A methionine, flanked by acidic side chains on a helix near the end of the chain, is the landmark of the target site considered here. The target was ribonuclease Z from Flavobacteriia, possibly just one domain of it, and the binder was a helical miniprotein of 86 residues.

Target sequence: MISEQHDNYTLLKDEKDDIQDFASFLSRIYDQFKGKNLIVDLLKYEEASLMDLISFLELSNKHRATKQSFVLVNTALSRDEIPDELLVVPTVHEATDVISMEDMERELGF

Starting binder: MSSSSSSARERHAQQSFQAVLALLSDEGFDPAEIYKEALQAIASASADEIRAFEKELEKYFAGRYAYRFLFGRLMKRLRKKAKKLQ

Predicted starting complex, target first:
Amino acid sequence: MISEQHDNYTLLKDEKDDIQDFASFLSRIYDQFKGKNLIVDLLKYEEASLMDLISFLELSNKHRATKQSFVLVNTALSRDEIPDELLVVPTVHEATDVISMEDMERELGF
Amino acid sequence: MSSSSSSARERHAQQSFQAVLALLSDEGFDPAEIYKEALQAIASASADEIRAFEKELEKYFAGRYAYRFLFGRLMKRLRKKAKKLQ
Repeated sequence: MISEQHDNYTLLKDEKDDIQDFASFLSRIYDQFKGKNLIVDLLKYEEASLMDLISFLELSNKHRATKQSFVLVNTALSRDEIPDELLVVPTVHEATDVISMEDMERELGF
Repeated sequence: MSSSSSSARERHAQQSFQAVLALLSDEGFDPAEIYKEALQAIASASADEIRAFEKELEKYFAGRYAYRFLFGRLMKRLRKKAKKLQ
């Protein structure tokens, strides 16, 4: 796994080819990403299924409960196919904009 | 249908929504700044203002694909407020 530190987020990329193994691995080592917003770059998984993306949902809920953003980056599915609880955007740039918006929501008490 | 008379509160919310639409027209807009302005306007908006703003957002984003996440977040907040005002 590749981990890139940025000012207000950590970008995570898989080095292997199994998206559900990546979700399981990230869950096992999750504690080291405390205190930062997370972007999980899944762009290489161009044919990801709904069940593949949902494998990140428990971790997403856990991370978001600590008032941190958790955003997947993937293009395989349309927004209508994905549960509202799981935040999936088509580019890393859009993920950073979503993080900015969520930080604003938290600041304003939404 | 009778037109509702404007109140100071209703005029402020509508003015804020017009400011959001103007900011969306700026090609260098900051999504977080726009979202902040919209959230503040939604907090004080009437049901009629919410419906009007939903229509304007749908119109603005109908031919645009940039920042669709902003549109989705705004619509979610507007629908939540409309449900609360029922």

All structures and binding changes below were predicted by computation, not observed in experiments. Each round made substitutions in the binder, always starting from the best design so far.

## Round 1: position 32

Alanine 32, on the binder's second helix, was changed to glycine. The starting design had no reliable placement on the target, so alanine had no known partners. The variant was predicted to perform about on par with the start. It too lacked a convincing pose, and the start was retained.

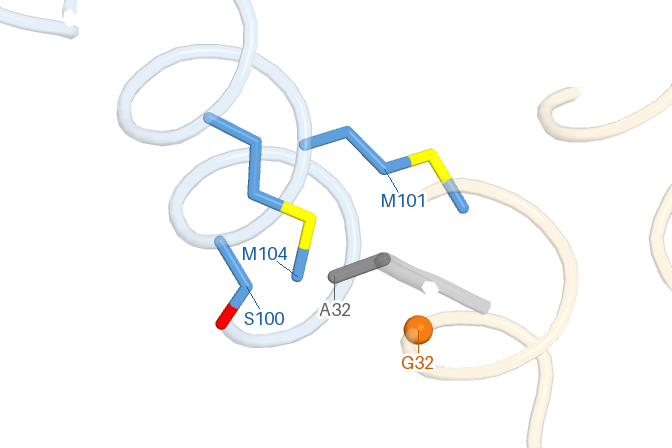
Alanine 32 to glycine near target Ser100, Met101 and Met104, with the old side chain in gray, the new in orange and target residues in blue. Dashes in these pictures mark polar contacts in a single prediction; the text goes by what most predictions agree on, which may be fewer bonds.

## Round 2: positions 32, 35, 67 and 70

This round changed alanine 32 to tyrosine and tyrosine 35 to arginine on the second helix, tyrosine 67 to asparagine in a loop, and leucine 70 to valine on the fourth helix. None had assignable contacts. The modelled interaction was weakened, and the set was dropped. With the pose still uncertain, there were no contacts to explain why.

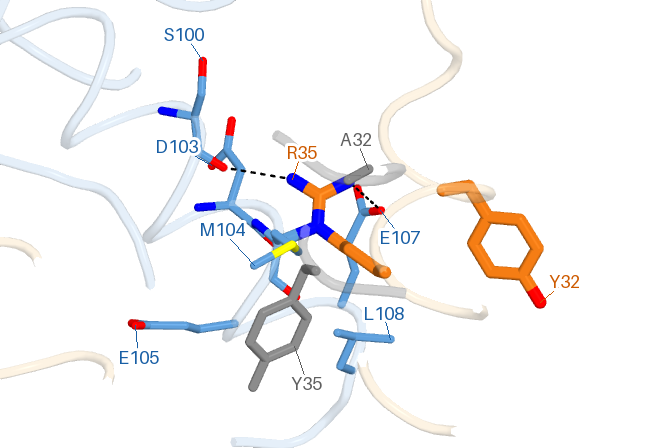
Tyrosine 35 to arginine and alanine 32 to tyrosine near target Ser100, Asp103, Met104 and Glu105, with the old binder laid onto the new pose.

## Round 3: position 32

Alanine 32, still without defined partners, was changed to isoleucine. The model estimated that this boosted binding, making it the best design so far. A credible pose emerged, with Ile32 resting against target Asp97, Ser100 and Met101. The larger hydrophobic side chain probably covered surface that alanine and glycine could not reach.

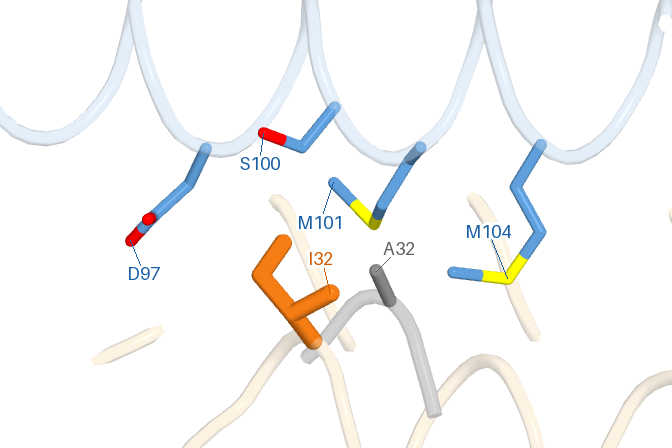
Alanine 32 to isoleucine beside target Asp97, Ser100, Met101 and Met104.

## Round 4: positions 32 and 35

Isoleucine 32 was changed to tryptophan and tyrosine 35 to methionine. Ile32 had covered target Asp97, Ser100 and Met101, while Tyr35 lay against Met101 and Glu105, hydrogen bonding to the latter. The resulting binder was predicted to grip far less firmly and was discarded. It had no dependable pose. Tryptophan may have been too bulky, and methionine lacks tyrosine's hydroxyl, but the two effects could not be separated.

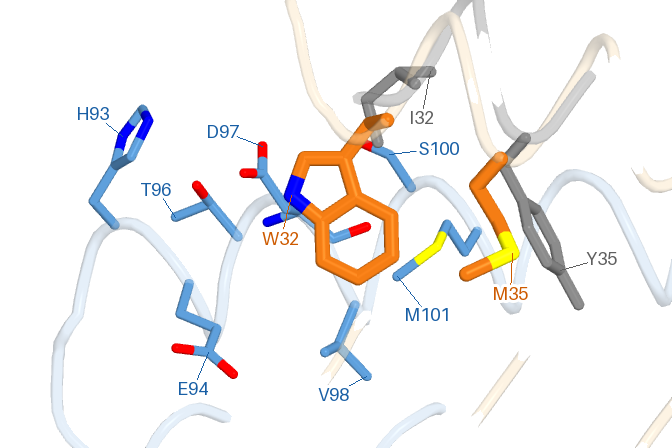
Isoleucine 32 to tryptophan and tyrosine 35 to methionine near target Asp97, Ser100 and Met101, with the variant laid onto the earlier pose.

## Round 5: position 72

Glycine 72, on the fourth helix and without a stable target contact, was changed to aspartate. Predicted affinity was essentially unchanged, so glycine stayed. Asp72 did form a salt bridge with target Arg79, but such pairs often gain little because both charges must give up some bound water.

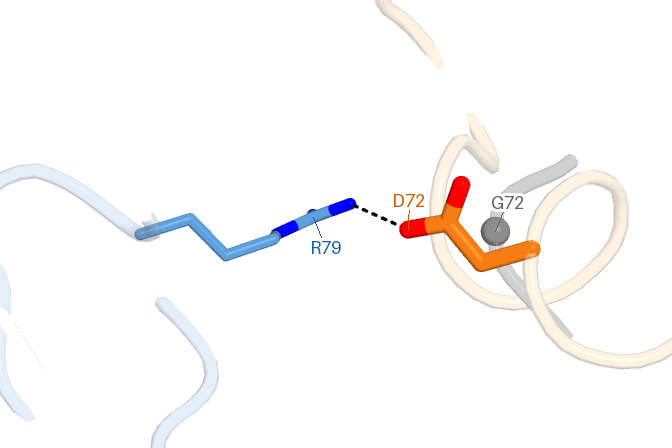
Glycine 72 to aspartate beside target Arg79.

## Round 6: position 43

Alanine 43, on the second helix, had no persistent partner and was changed to lysine. In the model, the variant performed better than the best design so far and replaced it. Lys43 hydrogen bonded to the backbone of target Leu108 and leaned on Phe110. Lysine likely suited this spot because its hydrocarbon stem can meet a ring while its amine reaches a carbonyl.

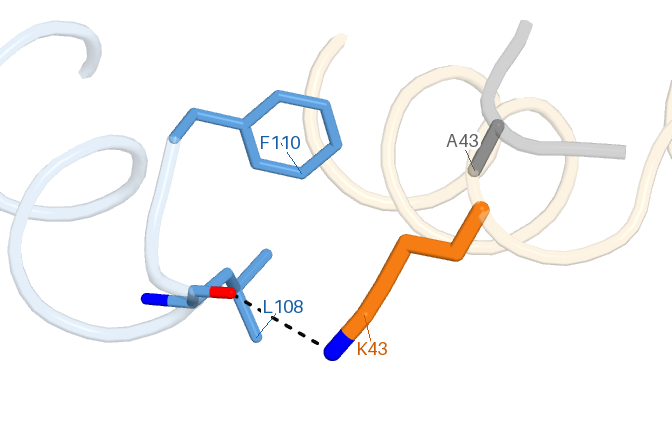
Alanine 43 to lysine beside target Leu108 and Phe110.

## Round 7: position 70

Leucine 70, which packed against target Met101, was changed to phenylalanine. The computed interaction was roughly preserved, and leucine was kept. Phe70 only grazed Met101, while binder Gln40 gained a contact with target Leu108. The loss and gain may have offset each other.

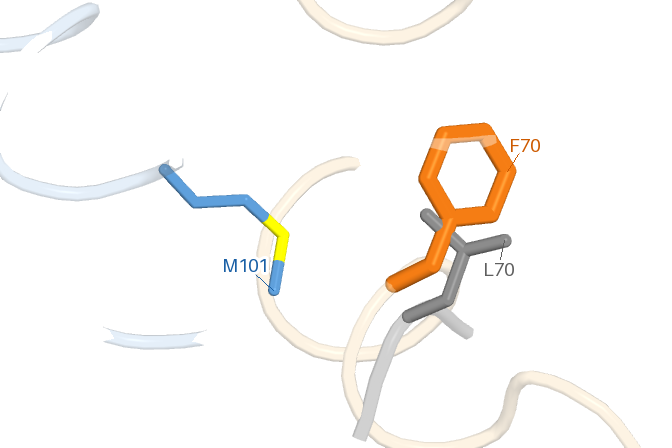
Leucine 70 to phenylalanine beside target Met101.

## Round 8: position 18

Glutamine 18, on the first helix and clear of the target, was changed to lysine. The model estimated little change in binding, and the substitution was not adopted. Lys18 also found no partner, so its charge was presumably too distant to matter.

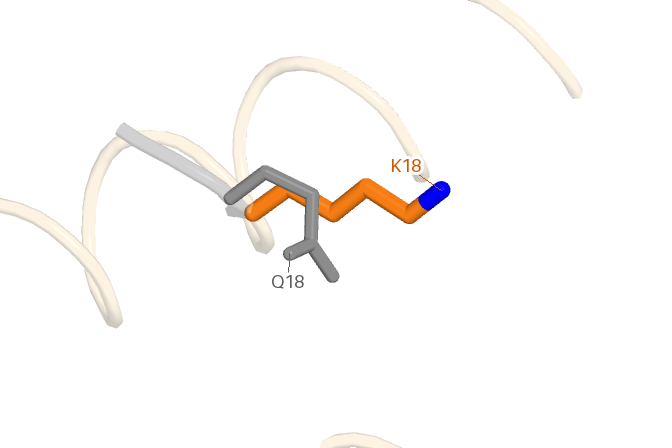
Glutamine 18 to lysine, with no target residue close enough to draw.

## Round 9: positions 36 and 73

Lysine 36 was changed to leucine and arginine 73 to isoleucine. From the second helix, Lys36 had touched target Met104. From the fourth, Arg73 had lain against Met101 and Glu102 and formed salt bridges with Glu102 and Glu105. This binder was expected to hold the target far less firmly and was rejected. Its placement became uncertain. Losing the arginine's salt bridges was a plausible cause, although both substitutions removed positive charge facing an acidic helix and neither was tested alone.

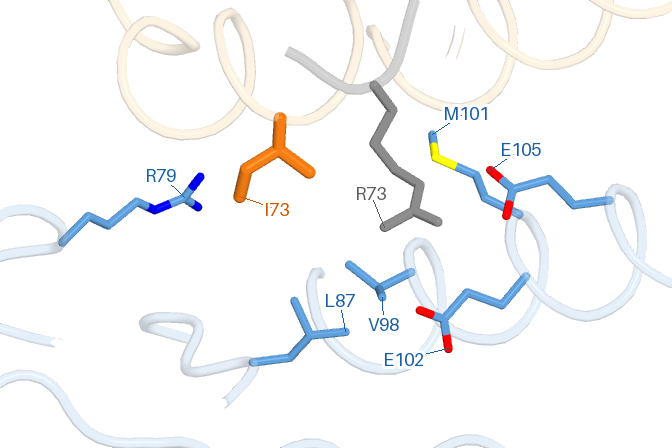
Arginine 73 to isoleucine near target Met101, Glu102 and Glu105, with the variant laid onto the earlier pose.

## Round 10: positions 32, 69, 72 and 77

This round changed isoleucine 32 to phenylalanine and, on the fourth helix, phenylalanine 69 to valine, glycine 72 to aspartate and arginine 77 to valine. Ile32 had contacted target Asp97, Ser100 and Met101; Phe69 had met Glu94 and Met101; Gly72 had no steady partner; and Arg77 had touched Phe110 and Glu105, forming a salt bridge with the latter. Predicted affinity improved, and all four were carried forward.

Phe32 kept isoleucine's partners and added target Met104, from which binder Lys36 receded. Val69 retained only Glu94, Asp72 made no lasting contact, and Val77 still packed against Glu105 and Phe110 without the salt bridge. A ring nestled against methionines may have helped, but no single substitution could be credited.

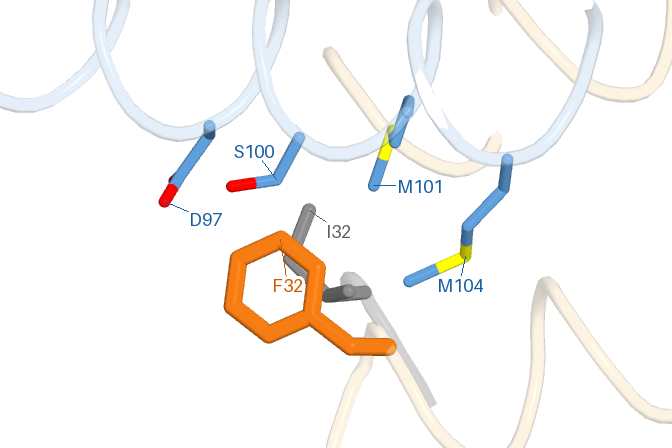
Isoleucine 32 to phenylalanine beside target Asp97, Ser100, Met101 and Met104.

## Round 11: positions 39 and 43

On the second helix, leucine 39 was changed to lysine and lysine 43 to isoleucine. Leu39 had sat among target Met104, Glu105, Leu108 and Phe110, while Lys43 bonded to the Leu108 backbone and touched Phe110. The variant was predicted to perform far worse than the best design so far and was set aside. No trustworthy pose remained. Placing a charge in a largely hydrophobic patch, losing the backbone hydrogen bond, or both could have been responsible.

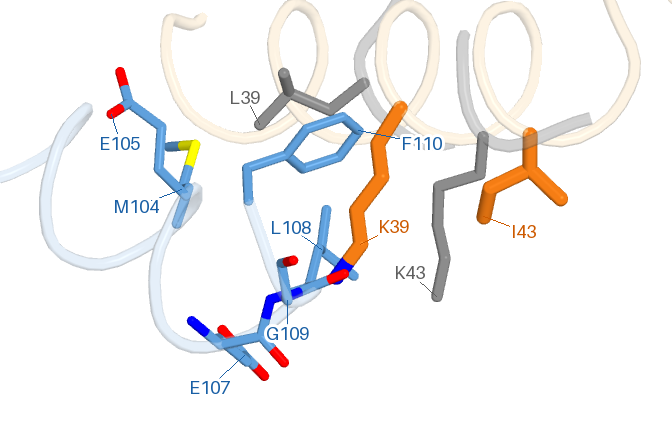
Leucine 39 to lysine and lysine 43 to isoleucine near target Met104, Glu105, Leu108 and Phe110, with the variant laid onto the earlier pose.

## Round 12: positions 36 and 81

Lysine 36 was changed to arginine and lysine 81 to glutamine. Lys36 now only brushed target Met104 and Leu108, and Lys81, on the fourth helix, had no regular contact. The modelled interaction was strengthened, and both were kept. Arg36 packed against Met104 and formed a salt bridge with target Glu107, while Gln81 just skimmed Phe110. Arginine's longer reach seemed the likelier explanation, though it was not isolated.

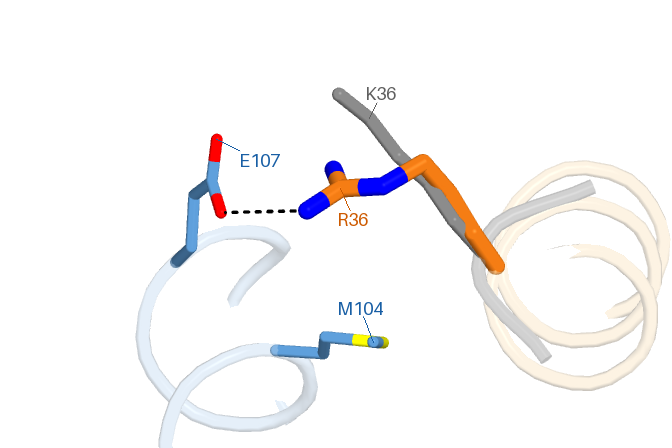
Lysine 36 to arginine beside target Met104 and Glu107.

## Round 13: position 31

Proline 31, on the second helix and scarcely touching target Met101, was changed to glutamine. The model estimated that this enhanced binding, and it became the best design so far. Gln31 hydrogen bonded to target Asp97 and packed against Met101, and binder Val69 also came to rest on Asp97. Glutamine probably fitted because it offers both a flexible stem and a hydrogen-bond donor, which proline lacks.

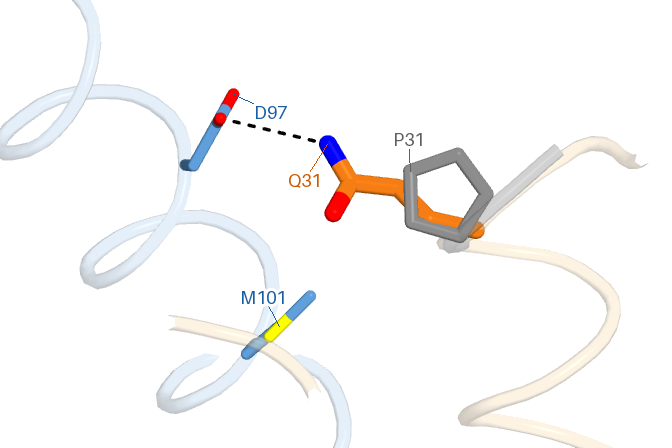
Proline 31 to glutamine beside target Asp97 and Met101.

## Round 14: position 49

Glutamate 49, on the third helix and off the interface, was changed to glycine. The resulting binder was predicted to grip about as firmly and was not taken forward. Gly49 likewise made no contact. Binder Arg68 moved near the like-charged target Arg79, apparently at little cost.

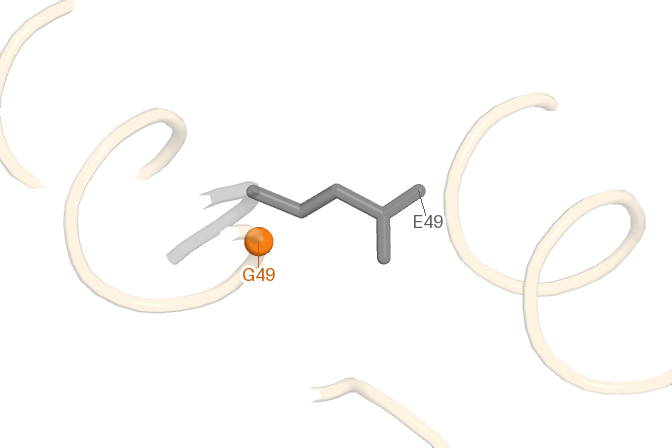
Glutamate 49 to glycine, with no target residue close enough to draw.

## Round 15: positions 54 and 82

Glutamate 54 was changed to alanine on the third helix, and alanine 82 to isoleucine on the fourth. Neither had engaged the target. Computed affinity stayed about the same, and the pair was not kept. The new side chains also remained outside the interface, which probably explained the result.

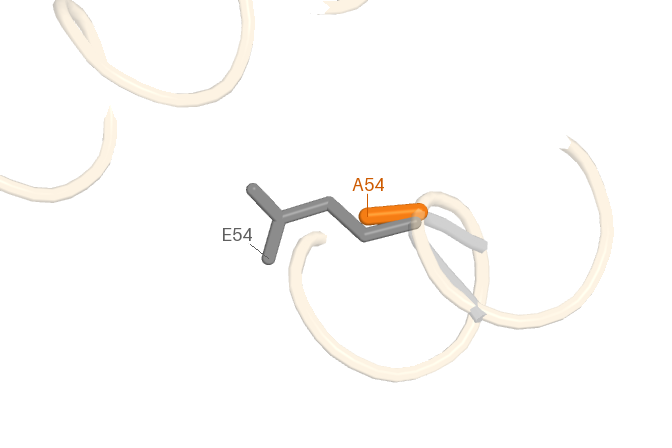
Glutamate 54 to alanine, with no target residue close enough to draw.

## Round 16: position 32

Phenylalanine 32, which spanned target Asp97, Ser100, Met101 and Met104, was changed to serine. The variant performed worse in the model, so phenylalanine stayed. Ser32 made only glancing contact with Ser100 and Met104. Binder Gln31 also lost its hydrogen bond to Asp97, and Val69 lost touch with Asp97 and Val98, suggesting that the ring had both covered the target and steadied neighboring contacts.

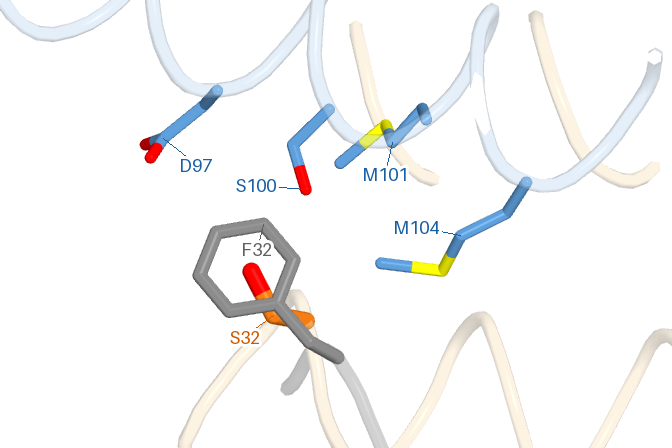
Phenylalanine 32 to serine beside target Asp97, Ser100, Met101 and Met104.

## What the target wants from a binder

The best design overall came from round 13. It had a confidently modelled interface and was predicted to bind far better than the start.

Final binder: MSSSSSSARERHAQQSFQAVLALLSDEGFDQFEIYREALQAIKSASADEIRAFEKELEKYFAGRYAYRVLFDRLMKVLRKQAKKLQ

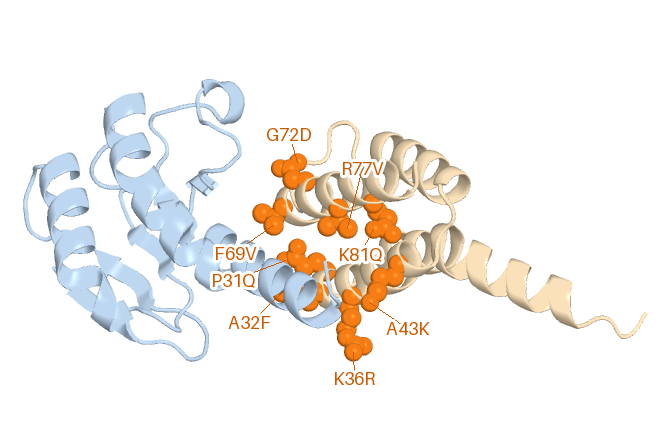
The whole final complex, with the target in pale blue, the binder in pale orange and side chains that differ from the start as orange spheres.

The predictions favored covering the target's exposed hydrophobic residues with the binder's second and fourth helices. Binder Gln31, Phe32, Tyr35, Val69, Leu70 and Arg73 surrounded target Met101, while Leu39, Ile42, Lys43 and Val77 gathered around Phe110. Position 32 did best with a substantial hydrophobic side chain, isoleucine or phenylalanine.

Around this core, the favored binder residues were hydrogen-bond donors and positive charges: Gln31 for target Asp97, Tyr35 for Glu105, Lys43 for the Leu108 backbone, Arg68 for Glu94, and Arg73 for Glu102 and Glu105. Arg36 packed against Met104, although its salt bridge to Glu107 did not persist in the final model.

Substitutions away from the interface offered little, and the predictions argued against small side chains at position 32. They also disfavored, though only as combinations, tryptophan at 32 with loss of Tyr35, hydrophobic replacements at both 36 and 73, and a charge at 39 with loss of Lys43.